# Mutating a minibinder against an ArsR-type helix-turn-helix protein

The target was the HTH arsR-type domain-containing protein from Candidatus Firestonebacteria.

Target sequence: MRNQERKYQLQAEILKALAHPVRIKIVEFLAGGEQCVCKIVPVAGGERTGVSKHLGILTKAGILSARKKGLFVYYSLKTGCVCNFLSCCENVIAEQFKENKAINKEIRNRRK

Starting binder sequence: SDRAFARRMIAKFRELARQAGGDEEIRESAREAIRFAREEPSERQAILYMYDIIREAVRKPNA

This is the structural model for those sequences.
Amino acid sequence: MRNQERKYQLQAEILKALAHPVRIKIVEFLAGGEQCVCKIVPVAGGERTGVSKHLGILTKAGILSARKKGLFVYYSLKTGCVCNFLSCCENVIAEQFKENKAINKEIRNRRK
Amino acid sequence: SDRAFARRMIAKFRELARQAGGDEEIRESAREAIRFAREEPSERQAILYMYDIIREAVRKPNA
């Protein structure tokens, strides 16, 4: 019973780590393979200090792996399954747009 | 050109490596940055980022 409650807490922490547009952008960029932080910074909005915080959050949550070569840090997705989750989110968004289109079309037709 | 930019940056990375003395981490970083600049000369922002990182380390070697 305590293990089930702790599982929910751990799952929530993973989801919290993804709950930021910049962090989602980083994860999508890394779907193409391992990248140096130097290439991640421009993709994530250009500020080194803020990007390092986001990478730290993702790494602490177990979403990213990091390796060093000299002073440079390379990041990769620890598993590809996070990309499947983001694709599921895209499907939810797409269904919302379909419903909104249908509602907007009905509103326009009533104005005639 | 991107090749001319990369050549100038490679020279700067070599100078930083000389300033590092025996600091192997900084020297390894300079070698990696030189490799990157040769292979991806169009990635100007990434190359400049690498320069900033190494330069800061040379200024504060125990940071």
């Amino acid at each position: 019973m305590r293990n089930q409650e702790r599982k929910y807490q751990l799952q929530a922490e993973i989801l919290k780590a993804l709950a930021h547009p910049v962090r989602i952008k980083i994860v999508e960029f890394l779907a193409g393979g391992e990248q140096c932080v130097c290439k991640i910074v421009p993709v994530a909005g250009g500020e080194r200090t803020g990007v390092s915080k986001h990478l730290g959050i993702l790494t602490k949550a177990g979403i990213l792996s990091a390796r060093k070569k000299g002073l440079f840090v390379y990041y990769s997705l620890k598993t590809g399954c996070v990309c499947n989750f983001l694709s599921c989110c895209e499907n939810v968004i797409a269904e919302q747009f379909k419903e909104n289109k249908a509602i907007n079309k009905e509103i326009r037709n009533r104005r005639k | 050109s991107d090749r001319a930019f990369a050549r100038r940056m490679i020279a700067k990375f070599r100078e930083l490596a000389r300033q590092a003395g025996g600091d192997e981490e900084i020297r390894e970083s300079a070698r990696e940055a030189i490799r990157f600049a040769r292979e991806e000369p169009s990635e100007r922002q990434a190359i400049l980022y690498m320069y900033d990182i190494i330069r800061e380390a040379v200024r504060k070697p125990n940071a």

All structures and binding outcomes here were computed predictions, and none was measured in an experiment.

## Around the target's F72 and C38

The first mutant changed M to F at position 50, and scoring suggested poorer binding than for the starting sequence. In the binder's third helix, M50 lay against the target's C38 and F72. Phenylalanine kept both partners, but the binder's Y49 lost touch with target V37. A flexible chain may have fitted this spot better than a rigid ring.

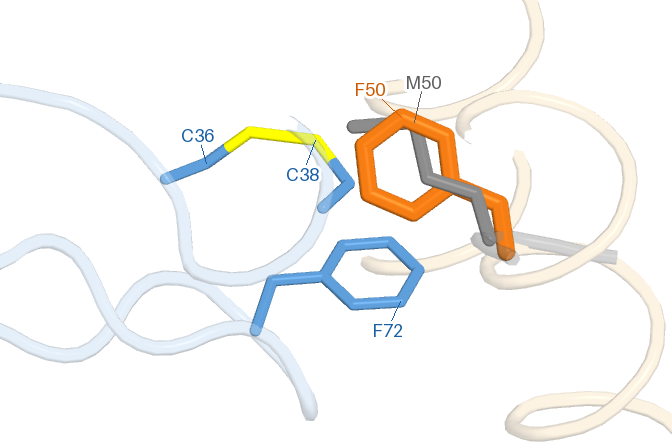
M to F at position 50, with the old side chain in gray, the new one in orange and target residues C36, C38 and F72 in blue. Each close-up shows one of several predicted models, with close polar atoms joined by dashes; the discussion ignores those that don't recur across predictions.

If I had to sum up the prediction for S to I at position 29, it'd be "far worse". From the binder's second helix, S29 had nestled against the target's L71 and F72 and hydrogen bonded to the L71 backbone. The mutant could not be placed reliably. Isoleucine has no hydroxyl to make that bond, and it was probably too bulky as well.

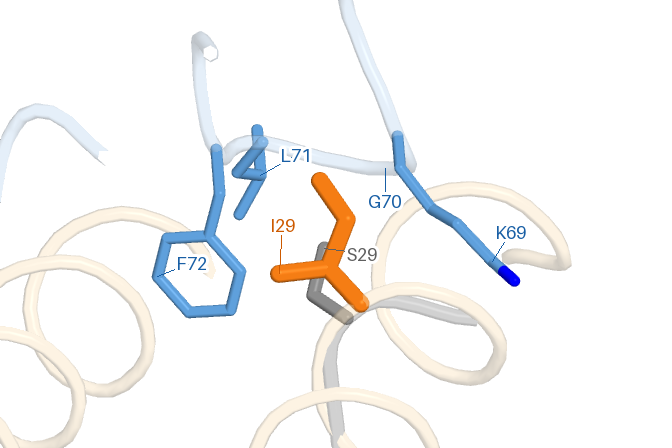
S to I at position 29, overlaid on the parent's pose beside target K69, G70, L71 and F72.

A to S at position 46 gave a binder likely on par with the parent sequence. This third-helix residue still rested against the target's C38 and added a hydrogen bond to its backbone. The bond may only have repaid the cost of taking a hydroxyl out of water. Alanine stayed.

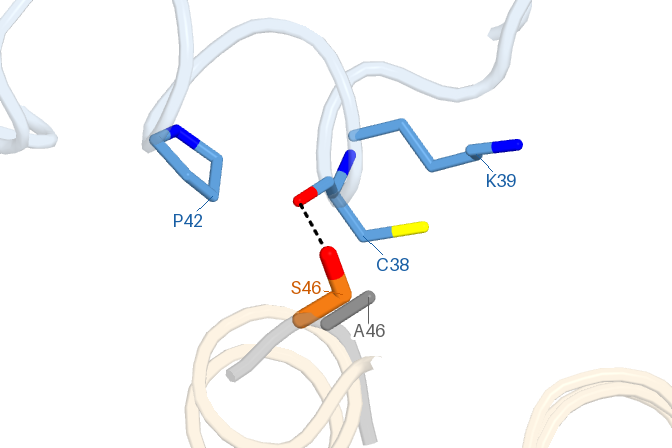
A to S at position 46, near target C38, K39 and P42.

Under E to A at position 25, S to F at 29, E to R at 43 and A to M at 46, predicted binding was far worse. No dependable pose emerged. Alanine could not replace the salt bridge from binder E25 to target K68, larger residues occupied positions 29 and 46, and arginine put positive charge in the loop near target K39. I suspected position 29, given the isoleucine result, but it was not isolated here.

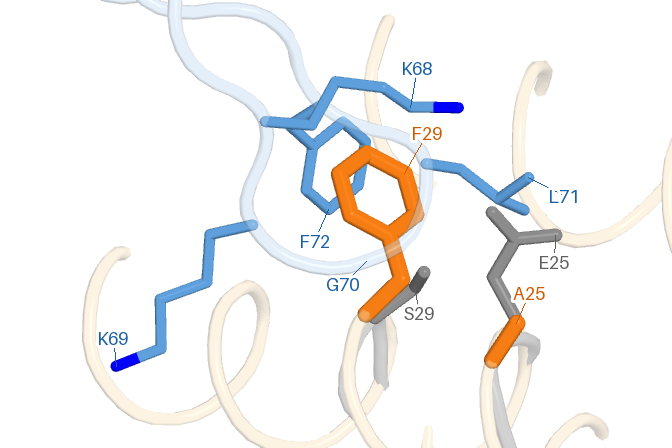
S to F at position 29 and E to A at 25, overlaid on the parent's pose beside target K68 through F72.

## The rim at the target's K39 and K68

With R to E at position 18, F to V at 36, E to P at 43 and Q to E at 45, the binder was predicted to hold the target more firmly. This became the parent sequence. Binder P43 settled against target K39 and binder E45 against target P42, where their predecessors had only grazed, and the binder's E39 gained a salt bridge to target K39.

Meanwhile, position 36 largely let go of that lysine, binder A33 lost its packing against target F72, and position 18, in the first helix, made no lasting contact either way. Proline may have stiffened the loop usefully, but no single mutation could claim the gain.

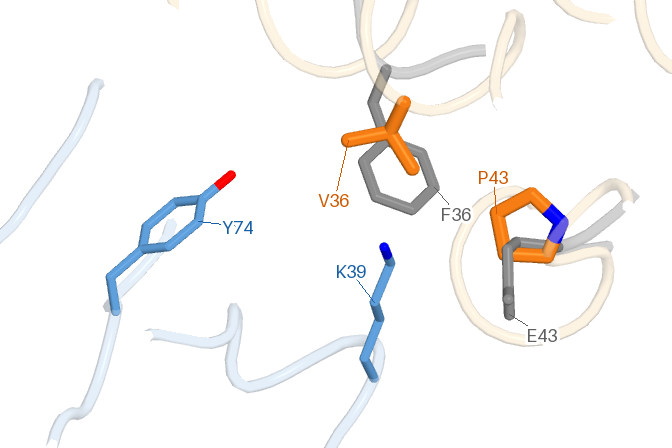
F to V at position 36 and E to P at 43, with target K39 and Y74.

Scoring E to D at positions 25 and 28, E to K at 39 and A to D at 46 suggested much poorer binding. The shorter acids at 25 and 28 hardly reached the target's K68 to L71 stretch, losing the salt bridge to K68 and a hydrogen bond to the G70 backbone. Reversing the charge at binder position 39 removed its bridge to target K39. The new D46 paired with that lysine instead but left target C38, and binder E32 lost its hold on target K69 and F72.

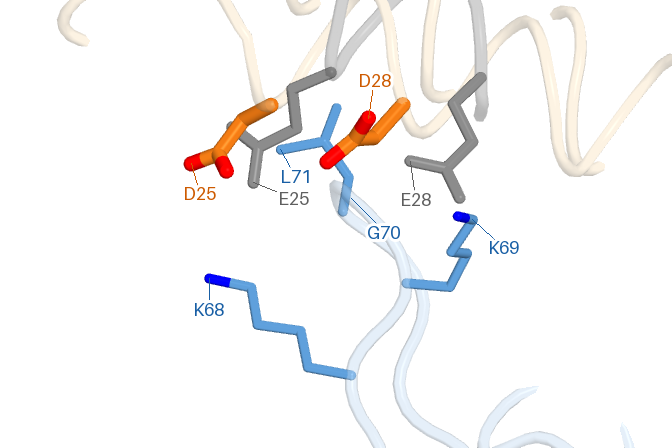
E to D at positions 25 and 28, facing target K68, K69, G70 and L71.

For E to D at position 25, E to K at 39, E to H at 45 and I to M at 53, my short summary of the prediction would be "much worse". Salt bridges from binder positions 25, 32 and 39 disappeared again, although binder E40 picked up target K39. Histidine stayed against target P42, while methionine kept isoleucine's contact with target F72 but not L71. The mutations shared with the previous mutant were plausible culprits, though neither was tested alone.

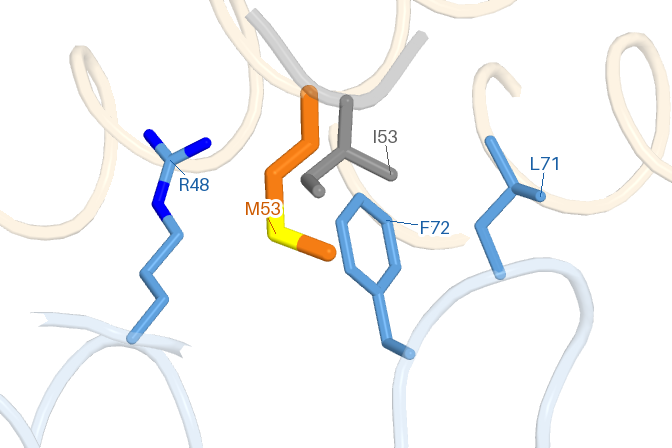
I to M at position 53, with target R48, L71 and F72.

## The third helix against the target's C38 and V41

A to V at position 46 made what was likely a poorer binder than the parent sequence. Valine touched the target's C38 and K39 as alanine had, and binder Y49 gained a hydrogen bond to target R48. However, the binder's E32, E45 and Y49 lost contact with the target's F72, P42 and V37, respectively. Since serine had been tolerated, I inferred that the larger, branched side chain nudged the helix out of place.

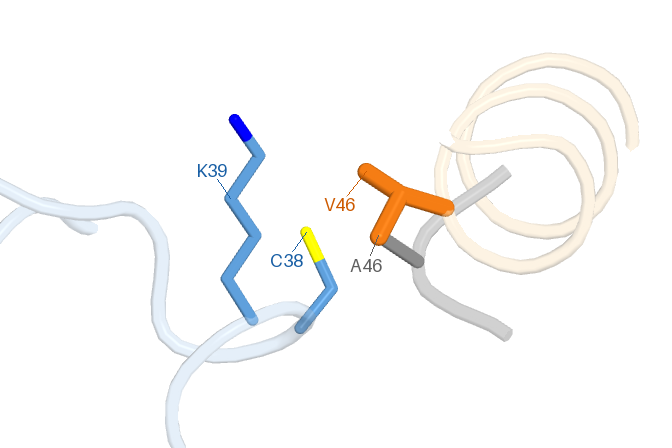
A to V at position 46, next to target C38 and K39.

Under Y to M at position 49, computed binding was better, and the mutant became the parent sequence. Tyrosine had leaned on the target's V37 and C38, whereas methionine reached its C38, V41 and R48. The neighboring binder M50 also gained target C36. A slim, flexible hydrophobic chain probably followed this surface more closely than the ring could.

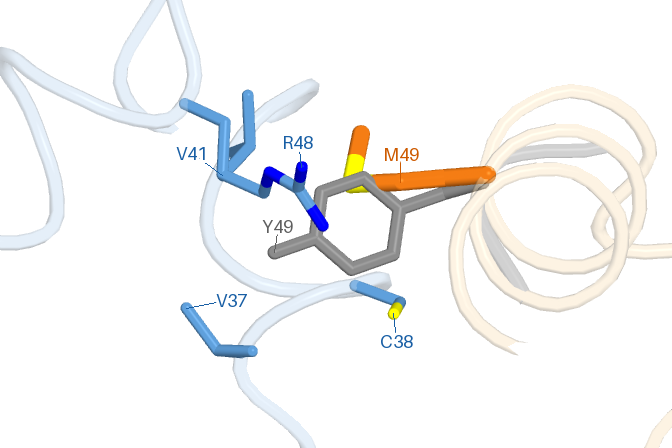
Y to M at position 49, among target V37, C38, V41 and R48.

## The target's K68 to Y74 hairpin and the neighboring rim

With A to K at position 33, the binder was expected to hold the target far less firmly. The second-helix alanine had only brushed target F72, yet the lysine mutant had no trustworthy placement. A long, charged chain probably could not be accommodated beside that ring, so light contact need not have meant spare room.

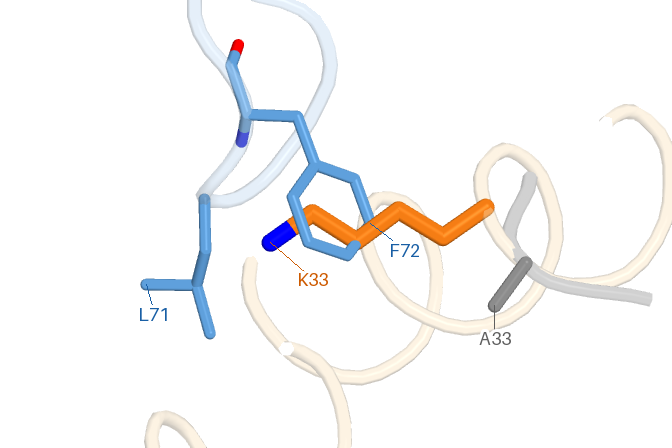
A to K at position 33, overlaid on the parent's pose beside target L71 and F72.

Scoring S to F at position 29, E to L at 32, R to Y at 35 and M to F at 49 pointed to far weaker binding. The pose was too uncertain to read new contacts. The mutations removed the serine that bonded to the target's L71 backbone, the glutamate that engaged its K69 and Y74, and the recently adopted methionine. Any relief from removing binder R35, a positive charge close to target K69, was apparently outweighed.

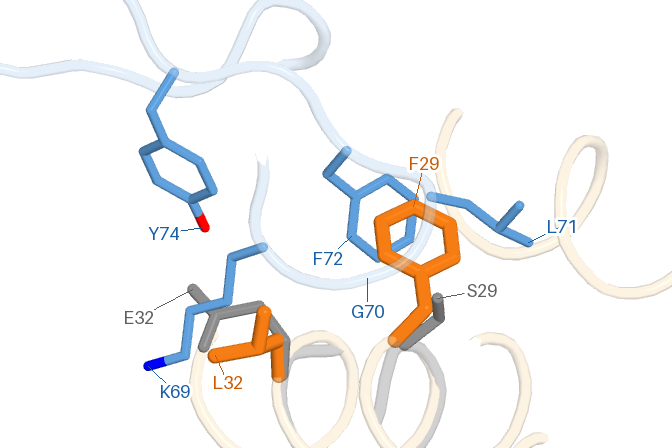
E to L at position 32 and S to F at 29, overlaid on the parent's pose near target K69, L71, F72 and Y74.

Asked to sum up S to A at position 29, E to M at 32 and 39, and P to K at 43, I'd call the prediction "far worse". Alanine still fitted against target L71 and F72 but lacked the hydrogen bond. Binder M32 kept only target F72, and both mutated loop residues let go of target K39, which binder E40 took up. Binder E25 also lost its bridge to target K68. Hydrophobic contact seemed a poor substitute for this polar network.

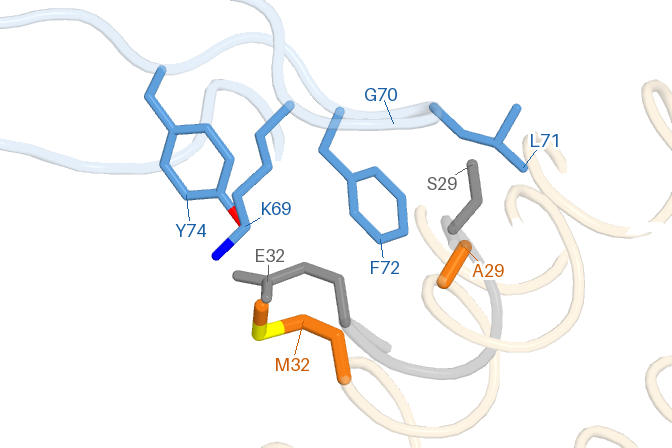
E to M at position 32 and S to A at 29, with target K69, L71, F72 and Y74.

E to M at position 25, E to W at 39, E to F at 45 and A to F at 46 yielded what was likely a much poorer binder than the parent sequence. Binder M25 stayed against target G70 and L71 but could not pair with K68. Tryptophan found no steady partner, and binder F45 only skimmed the surface. Although binder F46 added target C36, the salt bridges from positions 32 and 39 were gone. The added bulk apparently did not repay the lost charge pairs.

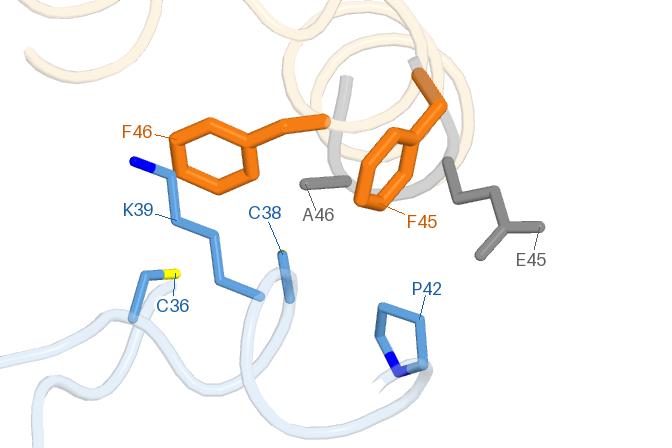
A to F at position 46 and E to F at 45, with target C36, C38, K39 and P42.

Under E to D at position 32, modelled binding was essentially unaffected, and the parent sequence kept glutamate. Aspartate preserved the salt bridge to target K69 while giving up the target's F72 and Y74, hydrogen bond included. Binder E28 also formed a bridge to that lysine. This suggested that charge mattered more than reach here, perhaps with the neighboring acid compensating.

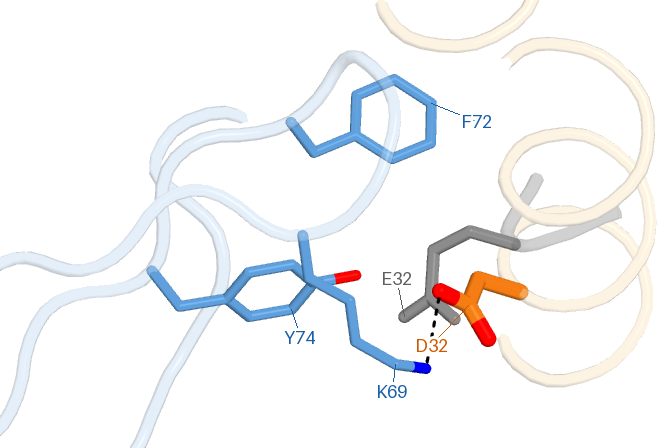
E to D at position 32, beside target K69, F72 and Y74.

With E to D at position 25, E to Y at 32, E to K at 45 and M to Y at 50, the binder's predicted grip was much weaker. Binder D25 lost the salt bridge to target K68, and binder Y32 lay against target F72 and Y74 without engaging K69. Binder Y50 kept methionine's partners, binder K45 added a hydrogen bond to the target's G46 backbone, and target K39 traded binder E39 for E40 and S42. The lost hairpin salt bridges may have outweighed these additions, though a ring at 50 had also hurt earlier.

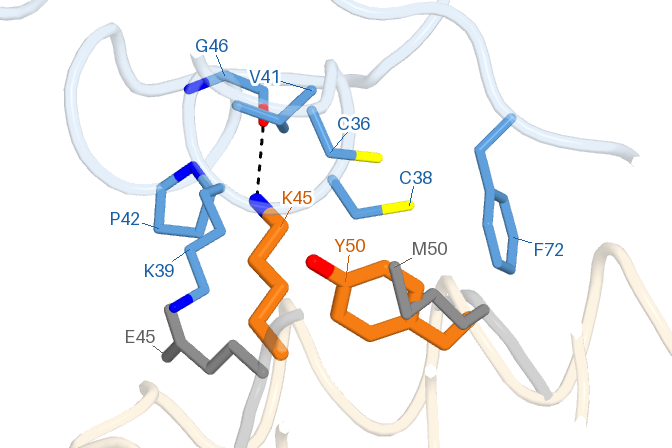
M to Y at position 50 and E to K at 45, with target C36, C38, P42, G46 and F72.

## The edges of the target's F72 patch

Scoring I to L at position 53 suggested about the same binding, so isoleucine stayed. It had touched the target's R48, L71 and F72, while leucine kept only F72, a ring that binder A33 now also met. Hydrophobic cover for that ring may have been this position's main job.

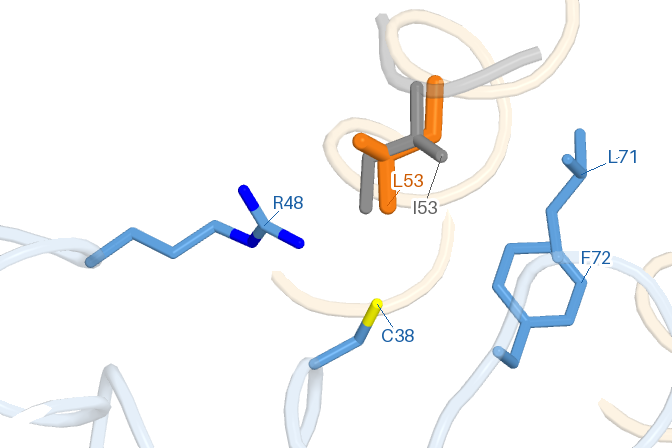
I to L at position 53, near target C38, R48, L71 and F72.

In a word, the prediction for V to F at position 36 was "neutral", and valine stayed. The restored phenylalanine lay against target K39, which valine had scarcely reached, while binder E39 and P43 lost that lysine. Binder A33 regained target F72, and binder E56 formed a salt bridge to target R48. This reversal hinted that the earlier gain had come from the mutations accompanying valine, although position 49 had changed since.

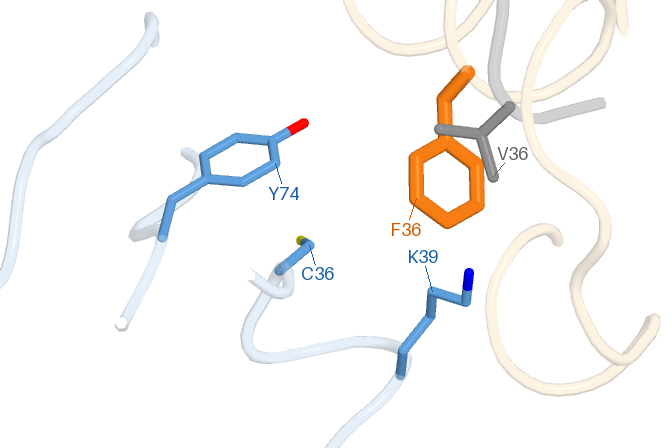
V to F at position 36, with target C36, K39 and Y74.

I to Y at position 54 produced what was likely a far poorer binder than the parent sequence. Isoleucine had rested against target F72 from the third helix, and with tyrosine no convincing complex formed. Crowding by the larger, more polar ring was my guess, with no new contacts to confirm it.

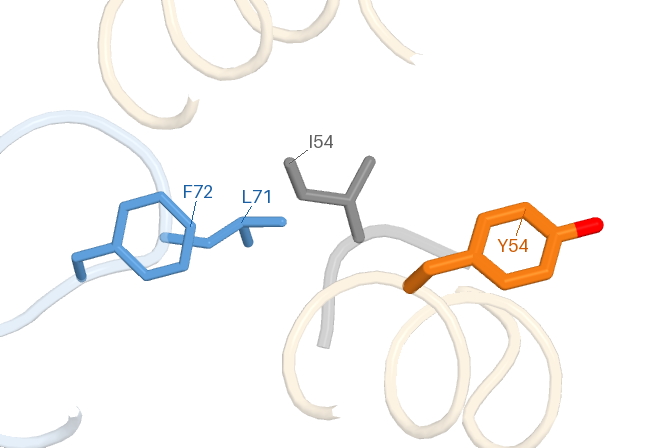
I to Y at position 54, overlaid on the parent's pose beside target L71 and F72.

## The whole interface

The best design carried R to E at position 18, F to V at 36, E to P at 43, Q to E at 45 and Y to M at 49. It was predicted to bind far better than the start, with a confidently modelled interface.

Final sequence: SDRAFARRMIAKFRELAEQAGGDEEIRESAREAIRVAREEPSPREAILMMYDIIREAVRKPNA

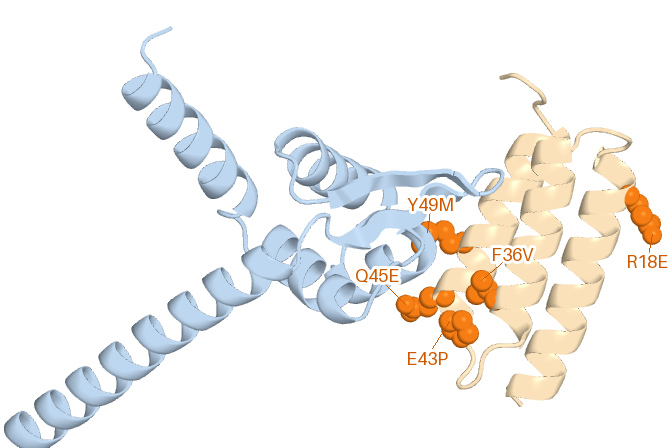
The final complex, with the target in pale blue, the binder in pale orange and side chains that differ from the start as orange spheres.

The predictions favored non-aromatic hydrophobic side chains on the binder's third helix, with M49, M50, I53 and I54 covering the target's C38, V41, L71 and F72. Leucine served about as well at 53. They also favored small residues at close approaches: serine at 29 for its bond to the target's L71 backbone, alanine at 33, and alanine or serine at 46.

Around that core, the favored designs set binder acids at 25, 32 and 39 opposite the target's K68, K69 and K39, with binder P43 and E45 along the rim. Either acid worked at 32, while the case for positions 25, 39, 43 and 45 rested on combined mutations. The things to avoid, by these predictions, were bulk at 29 or 46, lysine at 33, aromatic rings at 49, 50 or 54, and stripping away the acids that faced the target's lysines.